The target is a diguanylate cyclase from Rhodoferax sp., possibly a single domain of the full protein. Enzymes of this family make the bacterial messenger cyclic di-GMP. The binding site combines a largely hydrophobic patch of strand and helix side chains with a neighboring stretch where a strand runs into a loop.

Target sequence: MVCIALLDIDHFKRVNDVCGHSVGDRVLQEFASIAMGVVREGEVFARWGGEEFLWVMVGKNPDSAIHAVDRLRALVGPSACWATQPGWPVSFSAGVAPLDPREGIEQALRQADDALYRAKVAGRAQTLVH

The starting design is a 78-residue minibinder: SEKRELARPAKRLAIRLIEFIVRNRDSDDEETRRLRRFAREAVQSVLNALTRDASEEELRRRLRSLQDVDALIDRLEQ

The predicted pose of the binder on its target:
């Protein structure tokens, strides 16, 4: 089974506005570095937009996909290597959707994007499933 | 901008390659497994470059690599 996750760094515009774009760029680089420690061989993890990332999770159902995203969240939260100002934690929101072979990957991307939006509206720093 | 104009075709092609990776995820065929690896590497390379300060020339080179892999997929699946 395959799941699609879209991840978005919370309040990234504020990071850039307050800390500068070079700090924002380092946050993106460090986030990706932490994620690569969790991403398994054969999976795809890549930048999808300005502060948005795509994770194609092979061999995962929605529950195991949420668990993997939560493992990433646990690593991101305590990271001491963030270049942001003191007291400025980094968090992210995520939307997960299963790939339905009948509907295809573009529909799964839209569903993950919808779930991501709902995660942001619900208070950020969380993962929702379509 | 030039980077924004390259992003849409890069994402469309990346989606096609991801579809190949997904539909062939359990294949034991050596050629198919090798092509899945090439597809994964090409997708990650171009998408990650879209968010870096890469030159237009570098982005076009990486997009051509995606196109080359897509053509190999088409041949494999005919």

The binder's first helix lies across the target's Val2, Trp48, Val56, Leu99, Ile105 and Leu109, and its second follows the target from Gly42 to Gly49. All structures and outcomes here come from computer prediction, and real binding may differ. Each mutant is built on, and compared with, the incumbent, the best design up to that point.

## Mutant 1: T51F

Thr51, on the binder's second helix, hydrogen bonds to the target's Arg47 and rests against it and Gly49. With phenylalanine here, predicted binding is much stronger, and the mutant becomes the incumbent. Phe51 keeps the hydrogen bond made by its backbone and reaches the target's Trp48 as well. Covering this loop with a ring probably outweighs losing the hydroxyl.

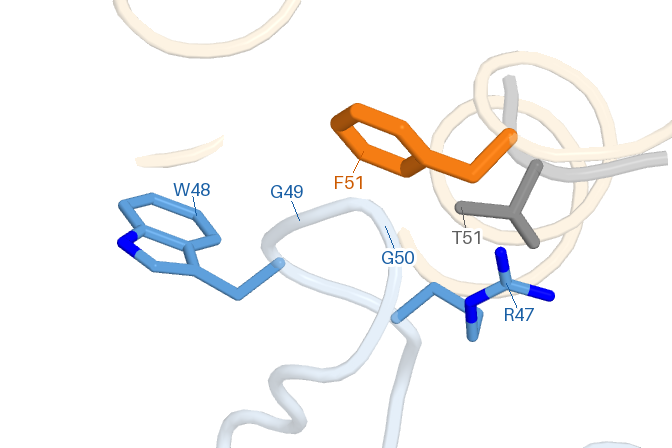
T51F beside the target's Arg47, Trp48, Gly49 and Gly50, with the old side chain gray, the new one orange and target residues blue. Throughout, dashed lines are the polar contacts of just the one model drawn; the discussion ignores those that don't recur across predictions.

## Mutant 2: V43W/L47D

On the second helix, the binder's Val43 grazes the target's Val44, while its Leu47 packs against the target's Ala46 and Trp48. The pair ranks far lower. No reliable pose emerges, so the new contacts are unknown. Crowding by tryptophan or a charge on a nonpolar surface could be responsible.

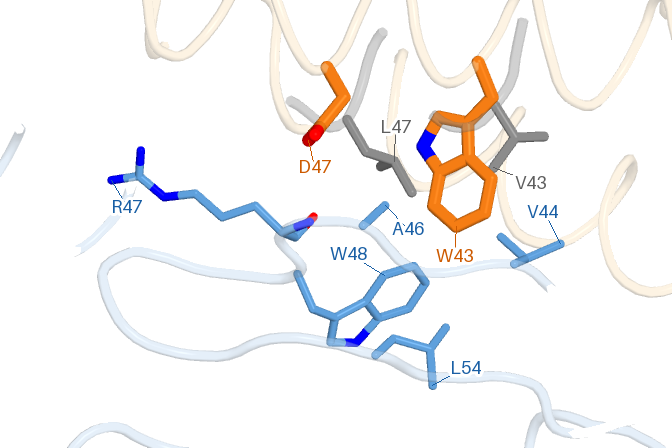
V43W/L47D with the target's Val44, Ala46, Arg47, Trp48 and Leu54.

## Mutant 3: K11R

Lys11, on the binder's first helix, lies against the target's Trp48 and hydrogen bonds to its backbone. Despite conserving the charge, the arginine mutant is predicted to bind much more weakly. Arg11 makes the same contacts, so they leave the drop unexplained.

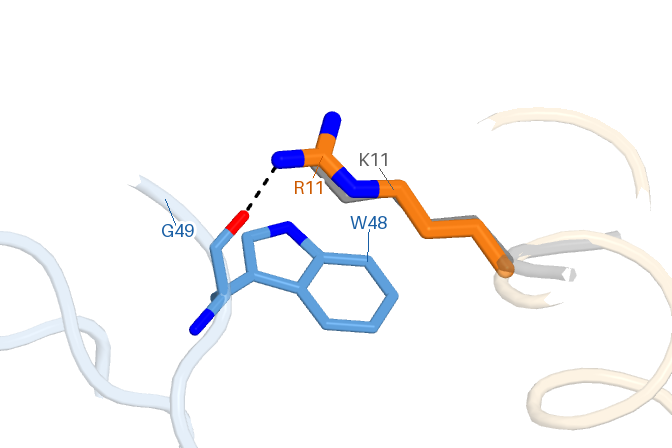
K11R next to the target's Trp48 and Gly49.

## Mutant 4: L47E

This swap puts an acid in place of the binder's Leu47, which covers the target's Ala46 and Trp48. It is predicted to destabilize the complex greatly. Glu47 touches only Trp48. The binder's Arg40 also leaves the target's Gly42, and its Asn48 loses a hydrogen bond to the target's Arg47 backbone. Partly burying a carboxylate is a likely cost.

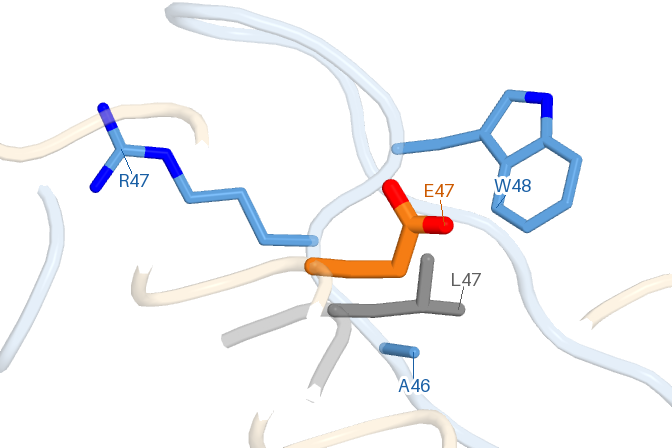
L47E with the target's Ala46, Arg47 and Trp48.

## Mutant 5: F51K

The binder's Phe51 covers the target's Arg47, Trp48 and Gly49. Lysine in its place ranks far lower, and the binder cannot be placed with confidence. The swap removes the ring and may bring like charges together at the target's Arg47.

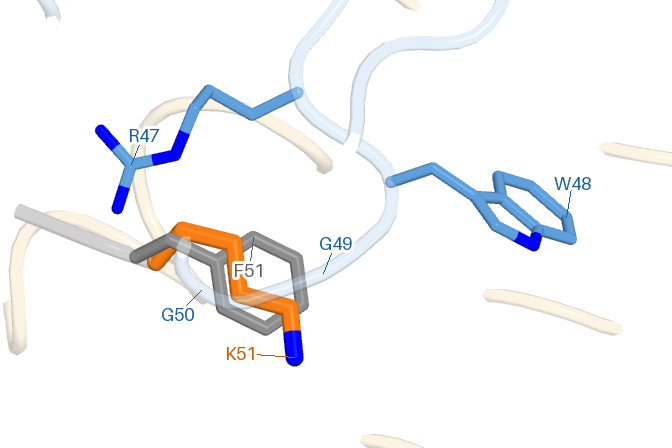
F51K by the target's loop, from Arg47 to Gly50.

## Mutant 6: F51M

Methionine offers a flexible, nonpolar substitute for the binder's Phe51 against the same target loop. Predicted binding is much weaker, and the pose is uncertain. Hydrophobicity alone seems insufficient, which suggests that the flat, rigid ring matters.

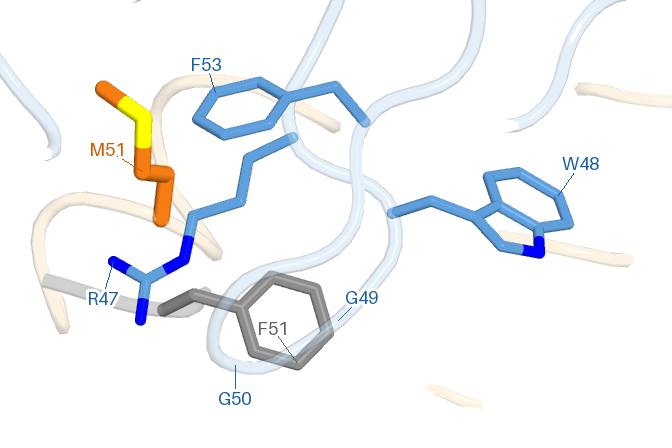
F51M with the target's Arg47 to Gly50 and Phe53.

## Mutant 7: K11V

A short, branched side chain replaces the binder's Lys11, which meets both the side chain and backbone of the target's Trp48. The mutant ranks far below the incumbent and has no dependable pose. Valine lacks lysine's reach and its hydrogen-bonding tip, and either loss could matter.

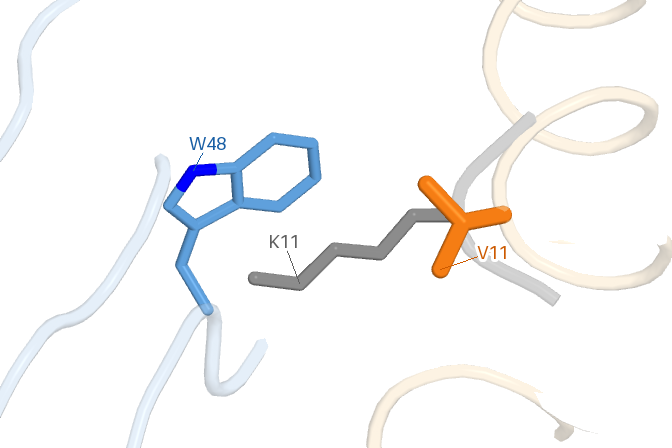
K11V beside the target's Trp48.

## Mutant 8: F51S

Serine trades the binder's Phe51 ring, which spans the target's Arg47 to Gly49, for a small hydroxyl. The mutant is predicted to bind far more weakly. Ser51 hydrogen bonds to the backbone of Arg47 and Gly49, and the binder's Gln44 gains contact with the target's Ala46. However, neither Ser51 nor the binder's Lys11 now packs on the target's Trp48. Polar contacts apparently cannot replace that packing.

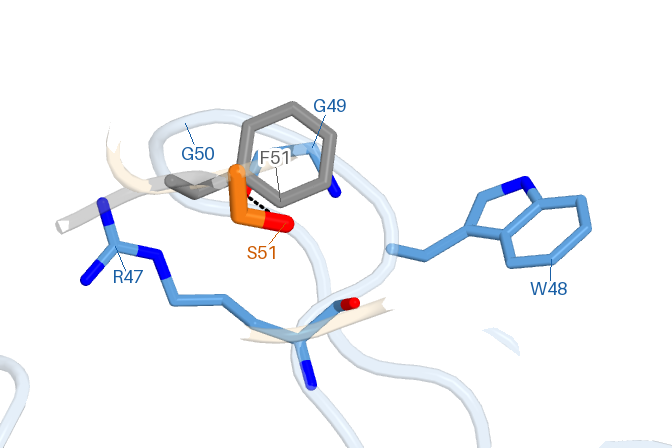
F51S with the target's Arg47, Trp48, Gly49 and Gly50.

## Mutant 9: L47M

The binder's Leu47, on the target's Ala46 and Trp48, becomes an unbranched methionine. This swap is predicted to stabilize the complex and is carried forward. Met47 touches only Trp48, which the binder's Ala14 now meets too. The contacts lost are the same as with L47E, so those losses alone cannot explain that mutant's result. A flexible, uncharged chain may simply fit better around the tryptophan.

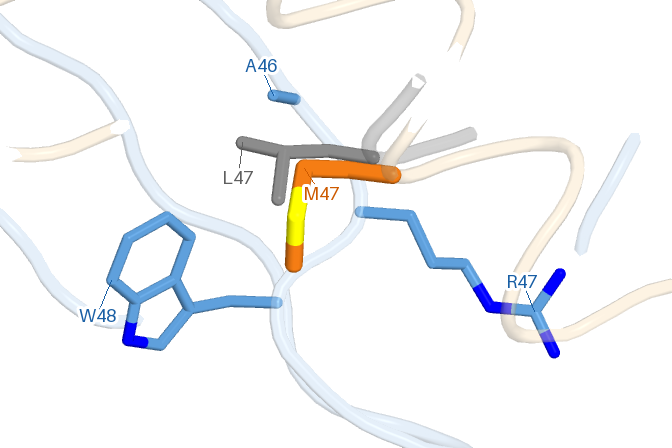
L47M against the target's Ala46, Arg47 and Trp48.

## Mutant 10: K11L/F51W

The binder's Lys11 and Phe51 both touch the target's Trp48, with Phe51 also covering Arg47 and Gly49. Changing both makes predicted binding much weaker. Leu11 still packs but loses the hydrogen bond, while Trp51 extends to the target's Gly50. The binder's Ile18 shifts from the target's Val56 to Trp48. The missing bond or the larger ring could be at fault.

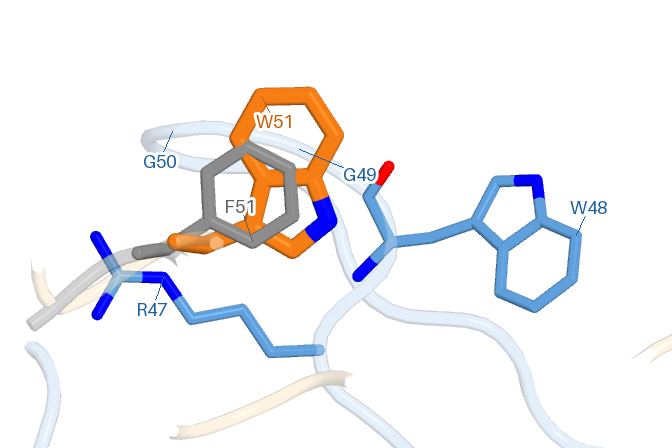
F51W, one swap of the pair, with the target's Arg47 to Gly50.

## Mutant 11: I15H/M47L

In the incumbent, first-helix Ile15 contacts the target's Trp48, Ile105, Glu106 and Leu109, and Met47 sits on Trp48. This mutant ranks much lower. His15 loses Glu106, and the restored Leu47 regains the target's Ala46. Some contacts appear elsewhere, but the binder's Ala14 leaves Trp48. Undoing L47M probably costs something, and a polar ring may suit the hydrophobic patch poorly.

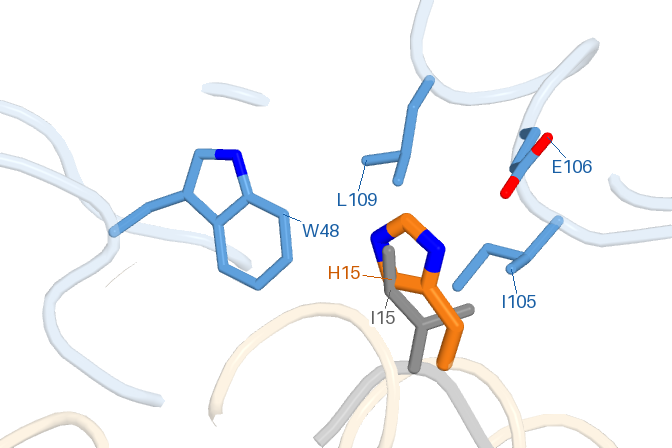
I15H, one swap of the pair, with the target's Trp48, Ile105, Glu106 and Leu109.

## Mutant 12: R33V

Arg33, on the binder's second helix, has no stable contact with the target. Valine leaves predicted binding essentially unchanged, and the incumbent stays. Val33 is also out of contact, which likely explains the indifference.

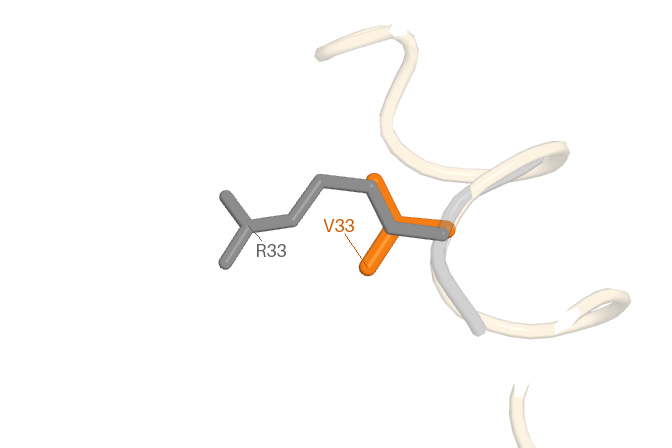
R33V, with no target residue near enough to draw.

## Mutant 13: A14F

The binder's small Ala14, on the first helix, abuts the target's Trp48. Phenylalanine here is predicted to destabilize the complex severely. Phe14 adds contacts with the target's Ala46 and Leu54, and the binder's Ile18 reaches the target's Val44. The extra contacts do not explain the loss, though the ring may be too bulky for the helix to seat well.

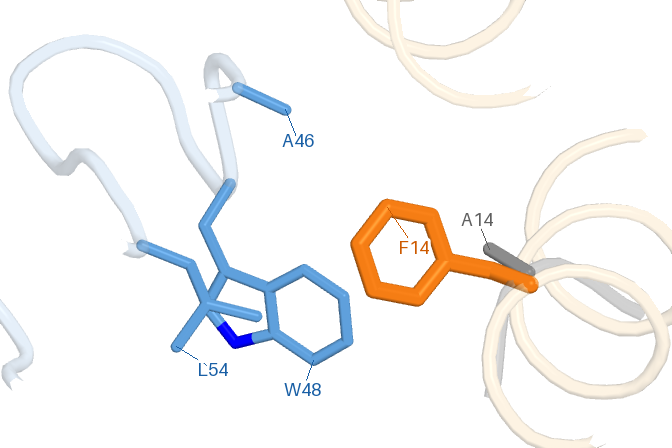
A14F among the target's Ala46, Trp48 and Leu54.

## Mutant 14: N48E/R52S

The binder's Asn48, on the second helix, and Arg52, in the following loop, only brush the target's Arg47. The double mutant is predicted to bind more tightly and becomes the incumbent. Glu48 forms a salt bridge with Arg47, Ser52 stays peripheral, and the binder's Gln44 stops packing on the target's Phe45. Adding an acid and removing a nearby positive charge could both help, and neither swap is tested alone.

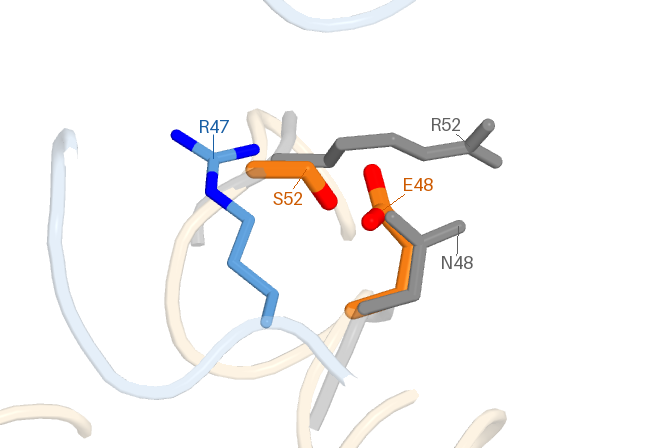
N48E/R52S around the target's Arg47.

## Mutant 15: R25H/F51R

The binder's loop residue Arg25 lies on the target's Val2 and Val58, and its Phe51 on Arg47 to Gly49. Together these swaps rank far lower. His25 keeps only Val58. Arg51 hydrogen bonds to the target's Trp48 backbone but does not pack on that residue, and the binder's Ala14 loses it too. The result fits earlier losses of the ring, although His25 may contribute.

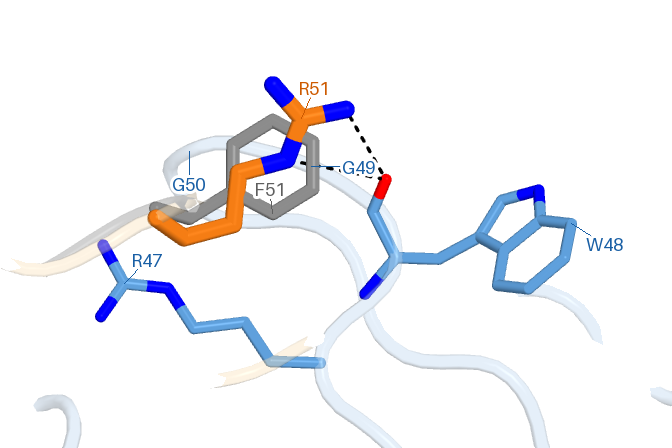
F51R, one swap of the pair, with the target's Arg47 to Gly50.

## Mutant 16: V22I

Val22, on the binder's first helix, packs against the target's Val2 and Leu99. Isoleucine ranks about level, so the incumbent remains. Ile22 also reaches the target's Val56, while the binder's Ile15 slips off the target's Ile105. The gain and loss may cancel.

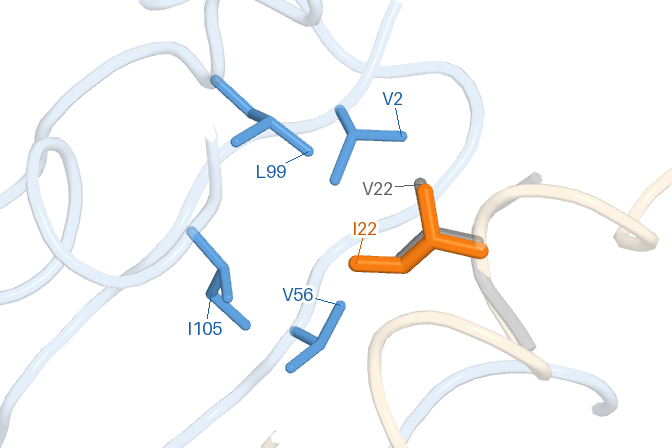
V22I with the target's Val2, Val56, Leu99 and Ile105.

## Mutant 17: E19A

The binder's Glu19 leans on the target's Ile105 from the first helix. Trimming it to alanine makes little difference to predicted binding and is not kept. Ala19 hardly reaches Ile105, suggesting that the original contact contributes little.

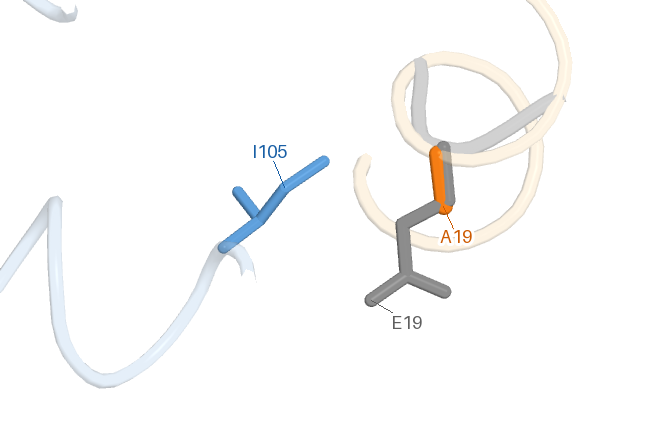
E19A beside the target's Ile105.

## Mutant 18: D28P

Asp28 sits in a binder loop with no lasting target contact. The proline mutant ranks about the same, leaving the incumbent in place. Pro28 also stays clear of the target, and the loop seems to accept its rigidity.

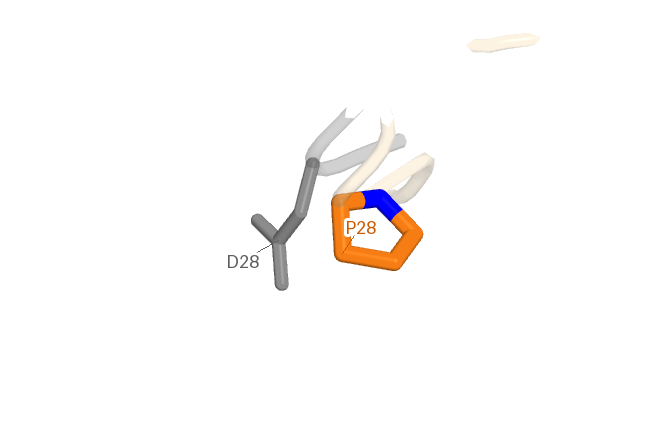
D28P, with no target residue close enough to show.

## Mutant 19: I15V/I21V

Two first-helix isoleucines are shortened: the binder's Ile15, on the target's Trp48, Ile105, Glu106 and Leu109, and its Ile21, on the target's Val44. Predicted binding holds roughly steady, and the incumbent is retained. Val15 keeps only Trp48, Val21 skims the target's Gly42 and Val44, and the binder's Arg40 regains Gly42. Some packing here appears dispensable.

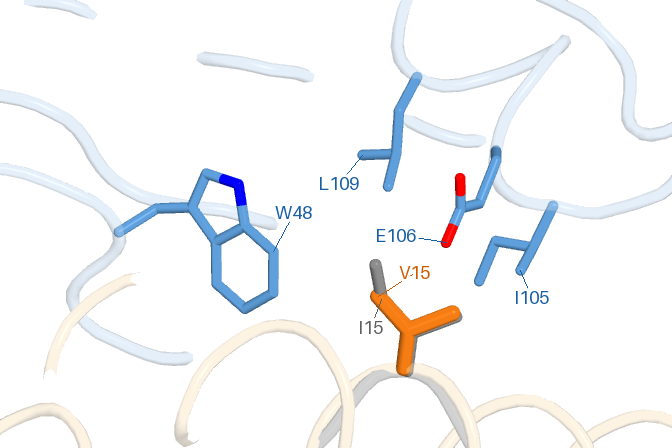
I15V, one swap of the pair, with the target's Trp48, Ile105, Glu106 and Leu109.

## The final design

The best design is mutant 14, which carries T51F/L47M/N48E/R52S: SEKRELARPAKRLAIRLIEFIVRNRDSDDEETRRLRRFAREAVQSVMEALFSDASEEELRRRLRSLQDVDALIDRLEQ

It ranks far higher than the starting design, and its interface is predicted with confidence.

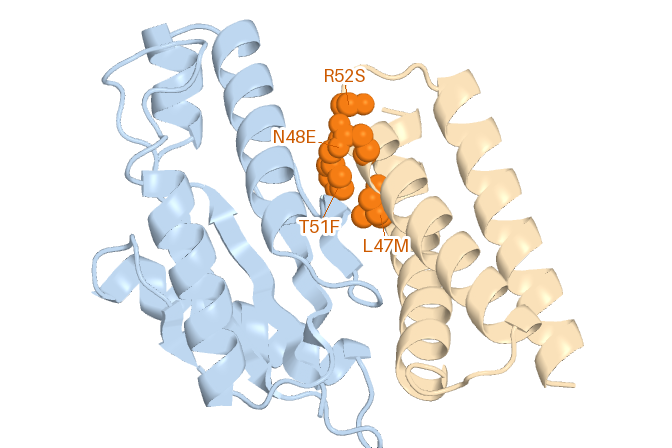
The final complex, with the target pale blue, the binder pale orange and side chains that differ from the start as orange spheres.

## What this target wants

The predictions favor a close fit around the target's Trp48 and Arg47. On the binder, that means phenylalanine at 51, methionine ahead of leucine at 47, a small residue at 14, and lysine at 11 to bond with the Trp48 backbone. Glutamate at 48 with serine at 52 is favored as a pair, giving a salt bridge to the target's Arg47.

The binder's Ile15, Ile18, Ile21 and Val22 cover the hydrophobic patch, with Arg25 at its edge and Gln44 bonded to the target's Phe45 backbone. Modest size changes among aliphatic residues at 15, 21 and 22 appear tolerated, and positions 19, 28 and 33 are indifferent to the swaps tried.

On the binder, the predictions argue against an acid at 47, a bulky ring at 14, a nonaromatic residue at 51, and replacing Lys11, even with arginine. Extra contacts alone are no assurance of tighter predicted binding.